Fitting a helical minibinder to the loops of an acyl-CoA thioesterase

How do you grip a surface that offers so few large side chains to hold? Our target, an acyl-CoA thioesterase from Actinomycetes, presents two loops of mostly small residues, with arginines nearby. An 88-residue minibinder has to reckon with exposed backbone, small nonpolar patches and positive charge together.

Here is the target: MTGLRQLRRRVEHVDTDAGGVVHFSRYASLLETAVLENLDRLGVGVRQLTDQGLELAVRDLRMSYRASARFLDRLRVDVQVDRVAGATCELSGAVHREPDGDVAGELLATGALVLCVVDRAGGQAVALPAPLRRALRECRHERQAPTAAEGDRDE

And here is the starting binder: GLRRFERRKYRRVLRFMREYLKRIKDRDPAAYRNLRKQIRQAEDLIDDSDDEEAVYDELEAVRELLSFQLRRHGIDDFEAELAELEAQ

Structure prediction before any mutation:
Amino acid sequence: MTGLRQLRRRVEHVDTDAGGVVHFSRYASLLETAVLENLDRLGVGVRQLTDQGLELAVRDLRMSYRASARFLDRLRVDVQVDRVAGATCELSGAVHREPDGDVAGELLATGALVLCVVDRAGGQAVALPAPLRRALRECRHERQAPTAAEGDRDE
Amino acid sequence: GLRRFERRKYRRVLRFMREYLKRIKDRDPAAYRNLRKQIRQAEDLIDDSDDEEAVYDELEAVRELLSFQLRRHGIDDFEAELAELEAQ
Repeated sequence: MTGLRQLRRRVEHVDTDAGGVVHFSRYASLLETAVLENLDRLGVGVRQLTDQGLELAVRDLRMSYRASARFLDRLRVDVQVDRVAGATCELSGAVHREPDGDVAGELLATGALVLCVVDRAGGQAVALPAPLRRALRECRHERQAPTAAEGDRDE
Repeated sequence: GLRRFERRKYRRVLRFMREYLKRIKDRDPAAYRNLRKQIRQAEDLIDDSDDEEAVYDELEAVRELLSFQLRRHGIDDFEAELAELEAQ
């Protein structure tokens, strides 16, 4: 309801290898999805940019993997805006397995993304459109007043 | 008043960026044209806006875009030279 919303997903068969273990590359996809769904909800996402002849691009992605999830685990994806510049935005996120019965909650992966906007016709990076920049800054300001609610779920 | 706060400094920065942009005109005409357009838009905003935050944001975007293109073409001293200009 404020800022960036968490993404929740149950691990599906397509996300796993033959042993039921999530491919590490799916964690990056989950972080990207969490970011993109939030931007779409805020009216500044891929669809809105496409209508303007623009494309959202990931300029850099870094991931750290700590543990793996299995088929049917419940995942929580948290994302946050760390820095908004004129032409780029830096975001970070985490993927947790949520507790389920005797299965303990656990941090599975963390990541950082650098987003930019590209003019589709020329392939050149451009300034973040003002609506996108403002929305991202609003999300960042909301993060700077953190609450214990987000942390309580993993304890 | 407030309309005069930073306009002179911003125009000086834009002129400096134009000089650096010329260095990639022949190497990358598409990037040159795109950045020339962005600089003109920033100049218009500096001239016409009372919103200093919007002006600063636009200038920051152009700086970032130009710096990226200059580095792609082996020009690495732009940020240091701009910092020296701004310190005056």

Every structure and outcome here is computed, and no affinity has been measured.

At the outset, the binder's third helix lies across the target's loops, Ala85 to Thr88 and Gln124 to Ala127, and reaches helical Arg133 and Arg137. Its second helix meets the latter loop. Each step changes the best design so far, and every changed residue is the binder's.

We begin with Asn34 to Gln, Glu60 to Ile and Ala61 to Ser: a probable impairment. Asn34 had hydrogen-bonded to the target's Ala125 backbone, Glu60 grazed Gly86, and Ala61 rested on Gly86 and Ala127. The variant has no reliable pose, so we cannot assign blame.

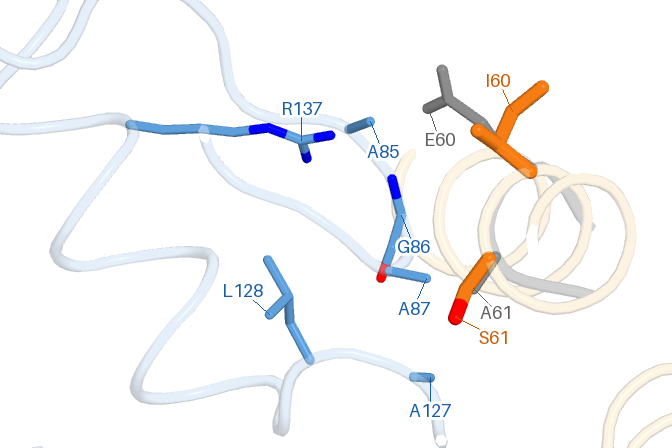
Ala61 to Ser and Glu60 to Ile, overlaid on the earlier pose near Gly86 and Ala127, with old side chains gray, new ones orange and target residues blue. Here and below, any dashes link polar atoms that lie close in one sampled model; some don't hold up in repeat predictions, and the text doesn't count them.

With Glu58 to Gln and Glu60 to Asp, the design is predicted to perform far better. Shorter Asp60 packs against the target's Gly86 and hydrogen-bonds to its backbone, while position 58 goes from no steady contact to brushing Ala127. Binder Ala61 also gains Ala87, and Glu64 the Thr88 backbone. The helix may be seating more closely, though neither change can claim that alone. We keep both.

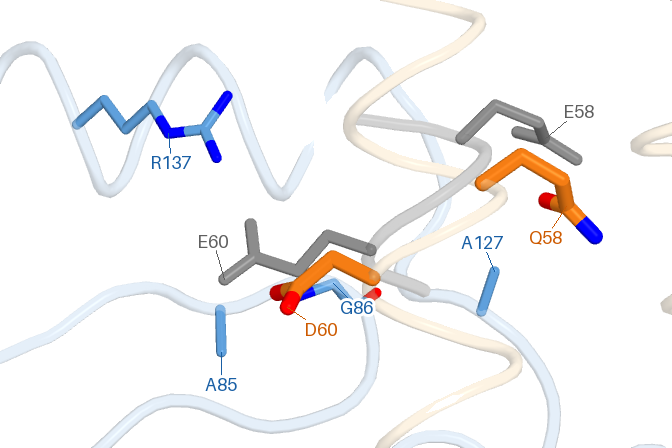
Glu60 to Asp and Glu58 to Gln, near the target's Gly86 and Ala127.

The Asp57 to Tyr variant is predicted to bind more tightly still. Aspartate formed salt bridges with the target's Arg133 and Arg137. Tyrosine packs against both and Ala85, and hydrogen-bonds to Arg137, while binder Glu53 picks up a salt bridge to Arg133. The ring plausibly adds buried surface while its neighbor supplies the charge. Tyr57 stays.

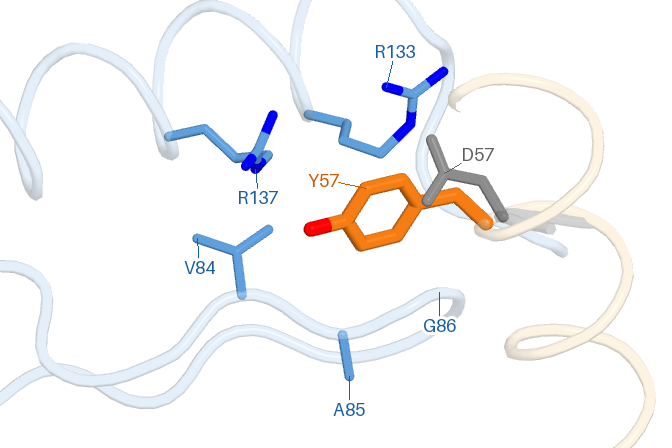
Asp57 to Tyr, beside the target's Ala85, Arg133 and Arg137.

Next come Glu64 to Gln, Leu65 to Ile and Phe68 to Trp: a probable improvement. Gln64 preserves the hydrogen bonds to the target's backbone from Gly86 to Thr88, and Ile65 covers Ala87, Ala125 and Val126 as leucine did. Where phenylalanine only skimmed Arg59, the larger tryptophan lies against Arg59, Thr88 and Ala125. That is a tempting explanation, but the three come together, and all carry forward.

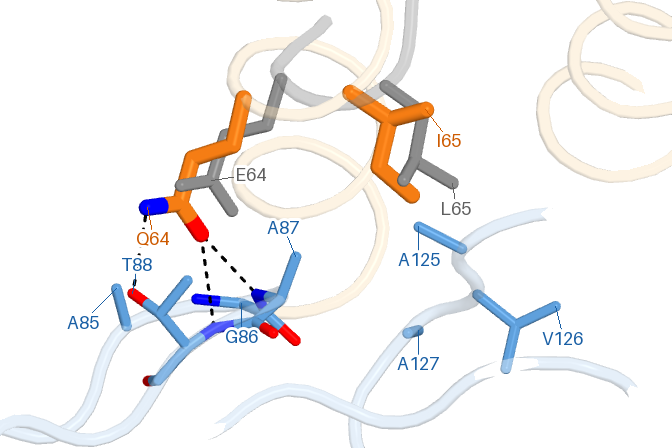
Glu64 to Gln and Leu65 to Ile, among the target's Gly86, Ala87, Thr88 and Val126.

With Gln38 to Tyr and Ala61 to Tyr, predicted performance falls far below the best design so far, and no convincing pose emerges. Gln38, on the second helix, had been hydrogen-bonding to the target's backbone at Ala125 and Ala127. Ala61 sat between the two loops, where a ring probably has no room.

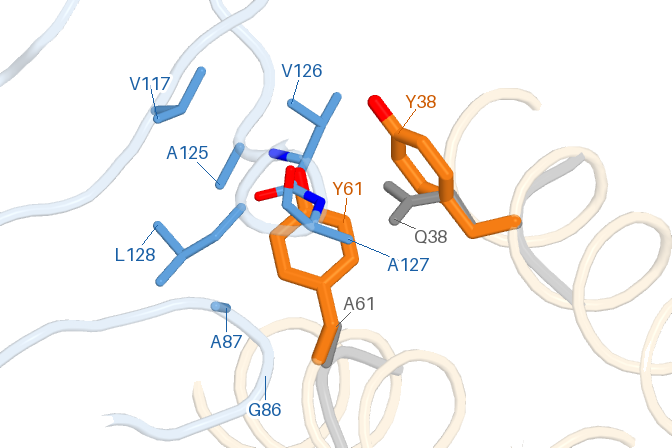
Ala61 to Tyr and Gln38 to Tyr, overlaid on the earlier pose near the target's Gly86, Ala87 and Ala127.

The Gln58 to Glu and Ala61 to Pro variant is expected to bind much less tightly. Again the pose is uncertain. Glutamate restores a charge beside the target's Ala127, and proline, lacking a backbone amide hydrogen, may distort the helix where it meets both loops.

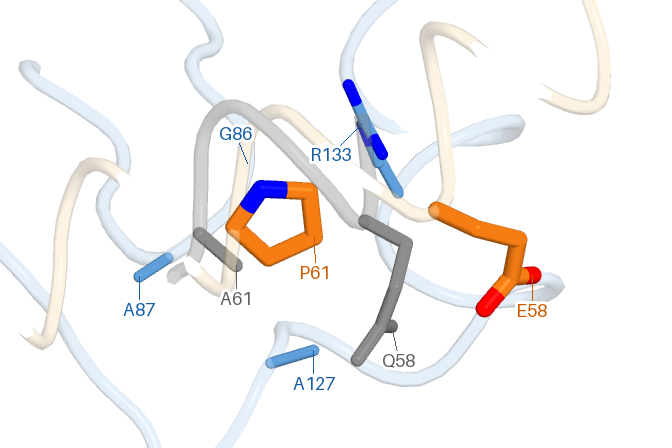
Ala61 to Pro and Gln58 to Glu, near the target's Gly86, Ala87 and Ala127.

Now Asn34 to His, Glu52 to Arg and Asp60 to Asn: probably a large impairment. His34 and Asn60 retain their predecessors' contacts, and position 52 still has no steady partner. Elsewhere, binder Gln38 loses the target's Val126, and Gln64 its bond to the Thr88 backbone. These modest shifts hardly explain so large a drop.

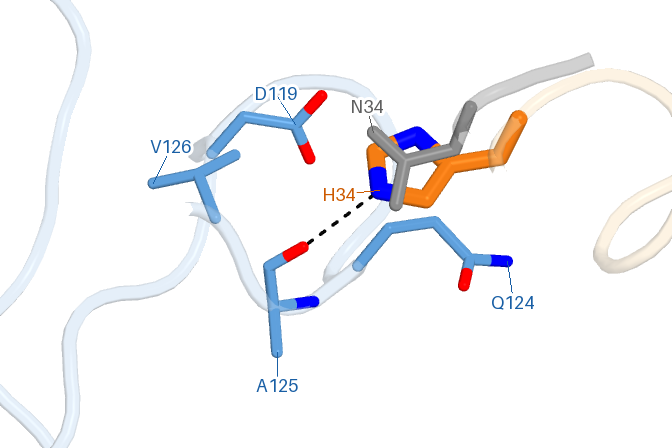
Asn34 to His, beside the target's Gln124 and Ala125.

The form carrying Ala31 to Arg, Tyr56 to Glu and Tyr57 to Glu performs far worse in the prediction. Position 31 still only grazes the target's Gln124, and 56 loses a faint touch on Ala149. Glu57 forms salt bridges with Arg133 and Arg137 but gives up Ala85 and Gly86. Binder Glu53 loses its bridges to both arginines, and Asn34 its backbone bond. The two glutamates may be competing for the same partners.

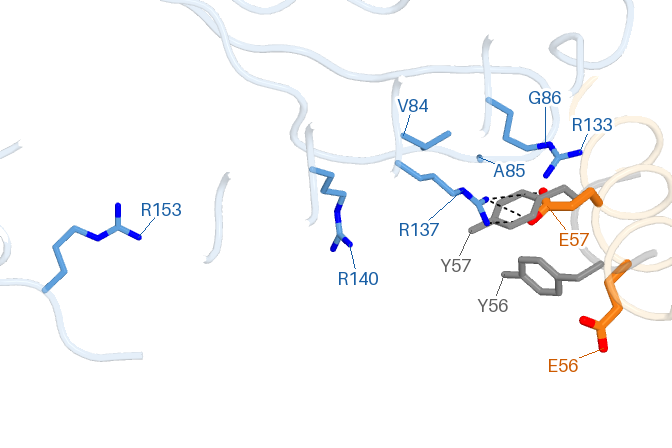
Tyr57 to Glu and Tyr56 to Glu, near the target's Ala85, Arg133 and Arg137.

With Gln38 to Leu, Tyr56 to Trp and Ala61 to Ser, the complex is predicted to be weaker. Leucine cannot make glutamine's hydrogen bonds to the target's Ala125 and Ala127, and Trp56 finds no lasting contact. Ser61 keeps alanine's neighbors, although its hydroxyl may be costly to bury.

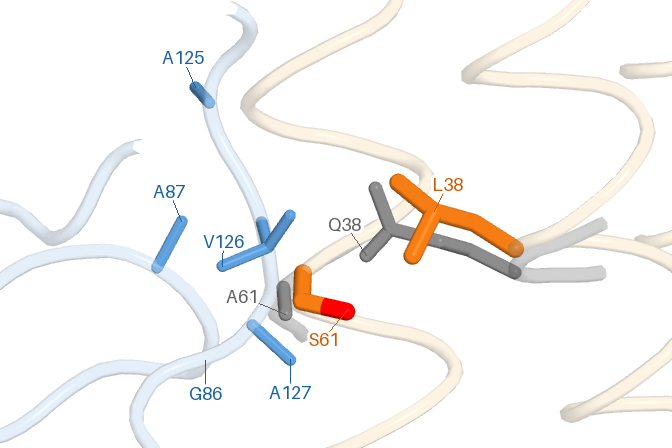
Ala61 to Ser and Gln38 to Leu, near the target's Gly86, Ala125 and Ala127.

Then Gln38 to Glu, Tyr57 to Arg and Gln58 to Leu: a probable impairment, and a large one. We have no trustworthy pose, but chemistry suggests two problems. Arg57 would face the target's Arg133 and Arg137, and Glu38 cannot donate hydrogen bonds to the backbone as glutamine can.

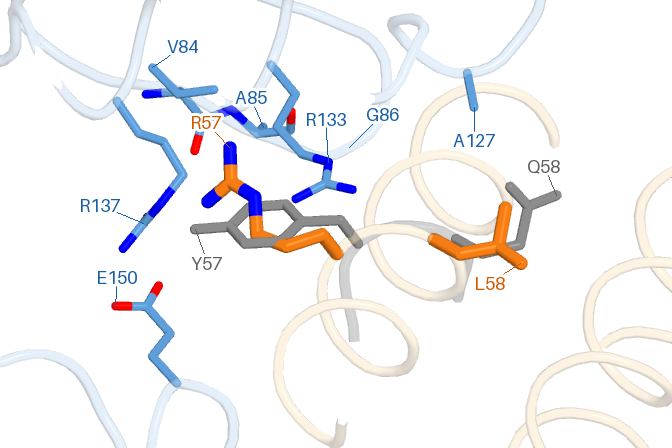
Tyr57 to Arg and Gln58 to Leu, overlaid on the earlier pose near the target's Ala127, Arg133 and Arg137.

With Ala31 to Asn, Gln38 to Leu and Arg63 to Tyr, predicted performance is on a par with the best design so far, which we retain. Asn31 remains marginal, Leu38 again forfeits the backbone bonds, and Tyr63 removes a positive charge near the target's Arg83 without gaining a contact. Either relieved repulsion offsets a loss, or Gln38 matters less than its bonds suggest.

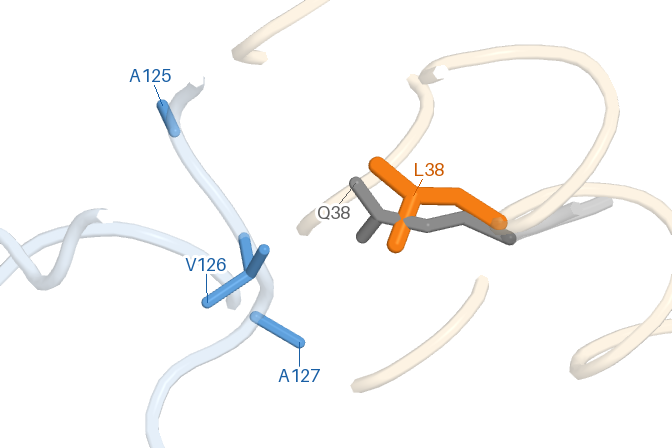
Gln38 to Leu, beside the target's Ala125, Val126 and Ala127.

The variant with Tyr57 to Asp, Gln58 to Phe and Leu59 to Val is predicted to bind far less tightly. Phe58 packs on the target's Ala127, and position 59 stays out of contact. Asp57 regains its salt bridges but loses the ring's reach to Ala85 and Gly86, while binder Glu53 loses its bridge to Arg133 and Gln64 its Thr88 backbone bond. This fits the earlier preference for tyrosine.

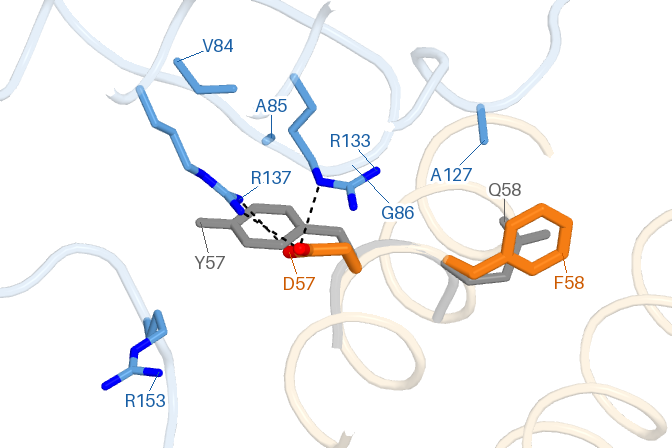
Tyr57 to Asp and Gln58 to Phe, near the target's Ala127, Arg133 and Arg137.

Tyr56 to Val, on its own, is a probable wash. The light touch on the target's Ala149 disappears, and binder Tyr57 gains Val84. The ring at 56 seems dispensable, but we have no gain to carry forward.

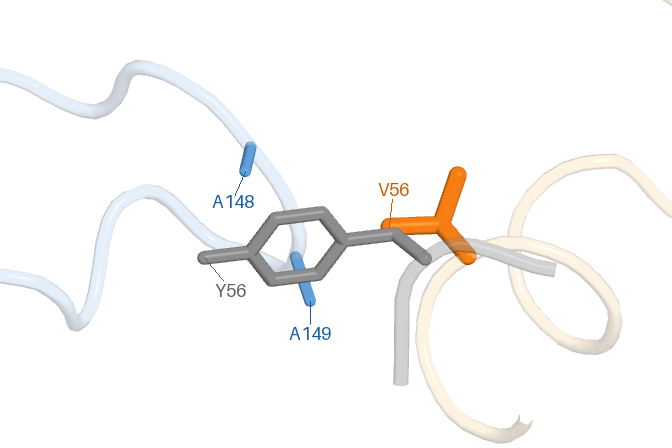
Tyr56 to Val, near the target's Ala148 and Ala149.

The Glu52 to Gln and Gln69 to Leu form is predicted to perform about as well as the best design so far, and is set aside. Position 52 has no steady contact either way, and Gln69 was by now only brushing the target's Gln124, so leucine gives up little.

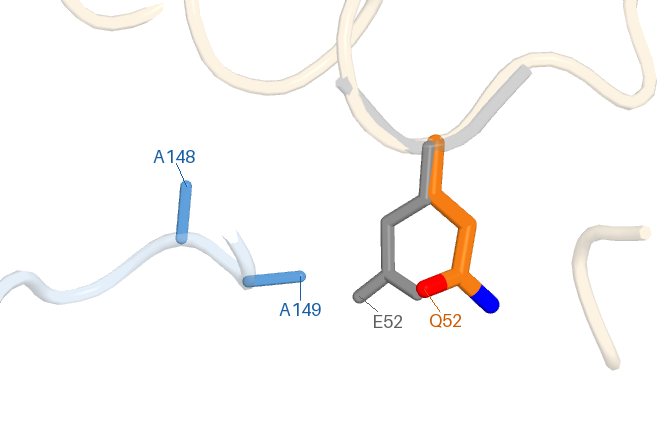
Glu52 to Gln, near the target's Ala148 and Ala149.

The Glu52 to Ala variant is expected to bind about as tightly, and is not kept. Neither side chain engages the target, which suggests this negative charge is unnecessary.

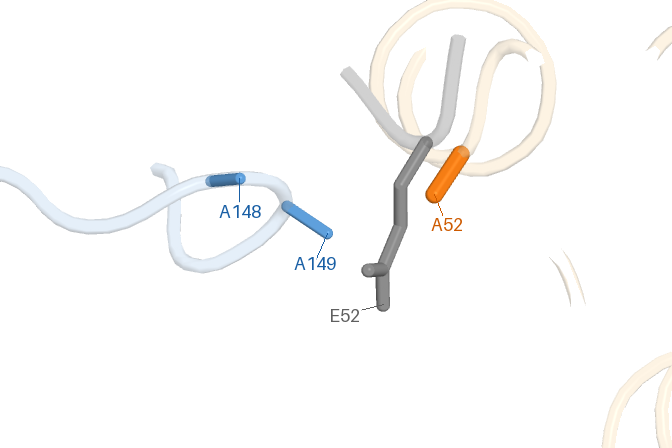
Glu52 to Ala, near the target's Ala148 and Ala149.

Now Glu52 to Leu, Glu53 to Gln and Tyr57 to Gln: probably a large impairment. Leu52 stays clear of the target, but neutral Gln53 loses both arginine salt bridges. Gln57 still packs on Arg133 and hydrogen-bonds to Arg137, yet leaves Ala85 and Gly86, and binder Gln64 loses its Thr88 backbone bond. Removing charge and ring together likely undermines this end of the interface.

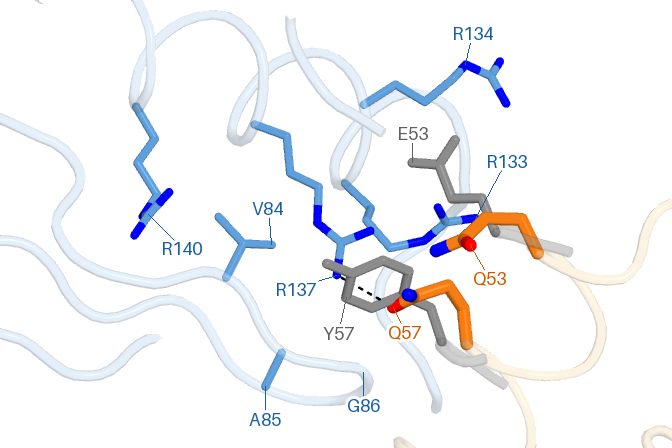
Tyr57 to Gln and Glu53 to Gln, near the target's Ala85, Arg133 and Arg137.

The best design overall is therefore the one from the fourth step, carrying Tyr57, Gln58, Asp60, Gln64, Ile65 and Trp68. It is predicted to be far better than the start, with a confidently modelled interface.

Here is its sequence: GLRRFERRKYRRVLRFMREYLKRIKDRDPAAYRNLRKQIRQAEDLIDDSDDEEAVYYQLDAVRQILSWQLRRHGIDDFEAELAELEAQ

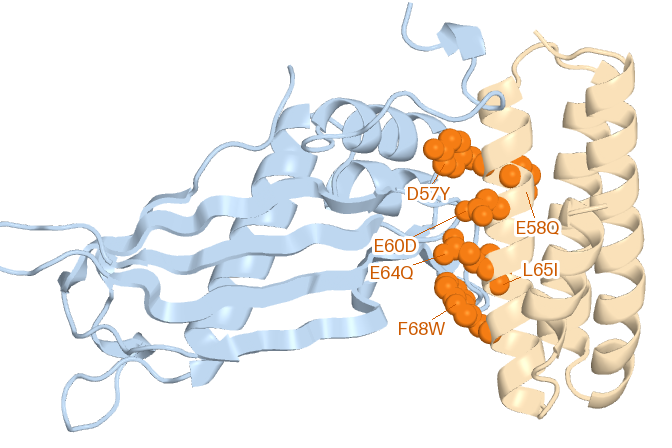
The final complex, with the target pale blue, the binder pale orange and side chains that differ from the start as orange spheres.

So what does this target want? At Arg133 and Arg137, the predictions favor a division of labor on the binder: an acid at 53 and tyrosine at 57, the only change shown to help by itself. Along the target's Gly86 to Thr88 backbone, they favor hydrogen-bonding side chains, Asp60 and Gln64, with small Ala61 between the loops and neutral Gln58 nearby. Ile65 and Trp68 supply nonpolar cover, while Asn34 and the possibly replaceable Gln38 hold the backbone of the other loop.

Binder positions 52, 56 and 69 tolerate at least some substitutions. The predictions argue against giving up the ring at 57 or putting bulk, proline or perhaps even a hydroxyl at 61, though the warnings about 61 rest entirely on combined changes.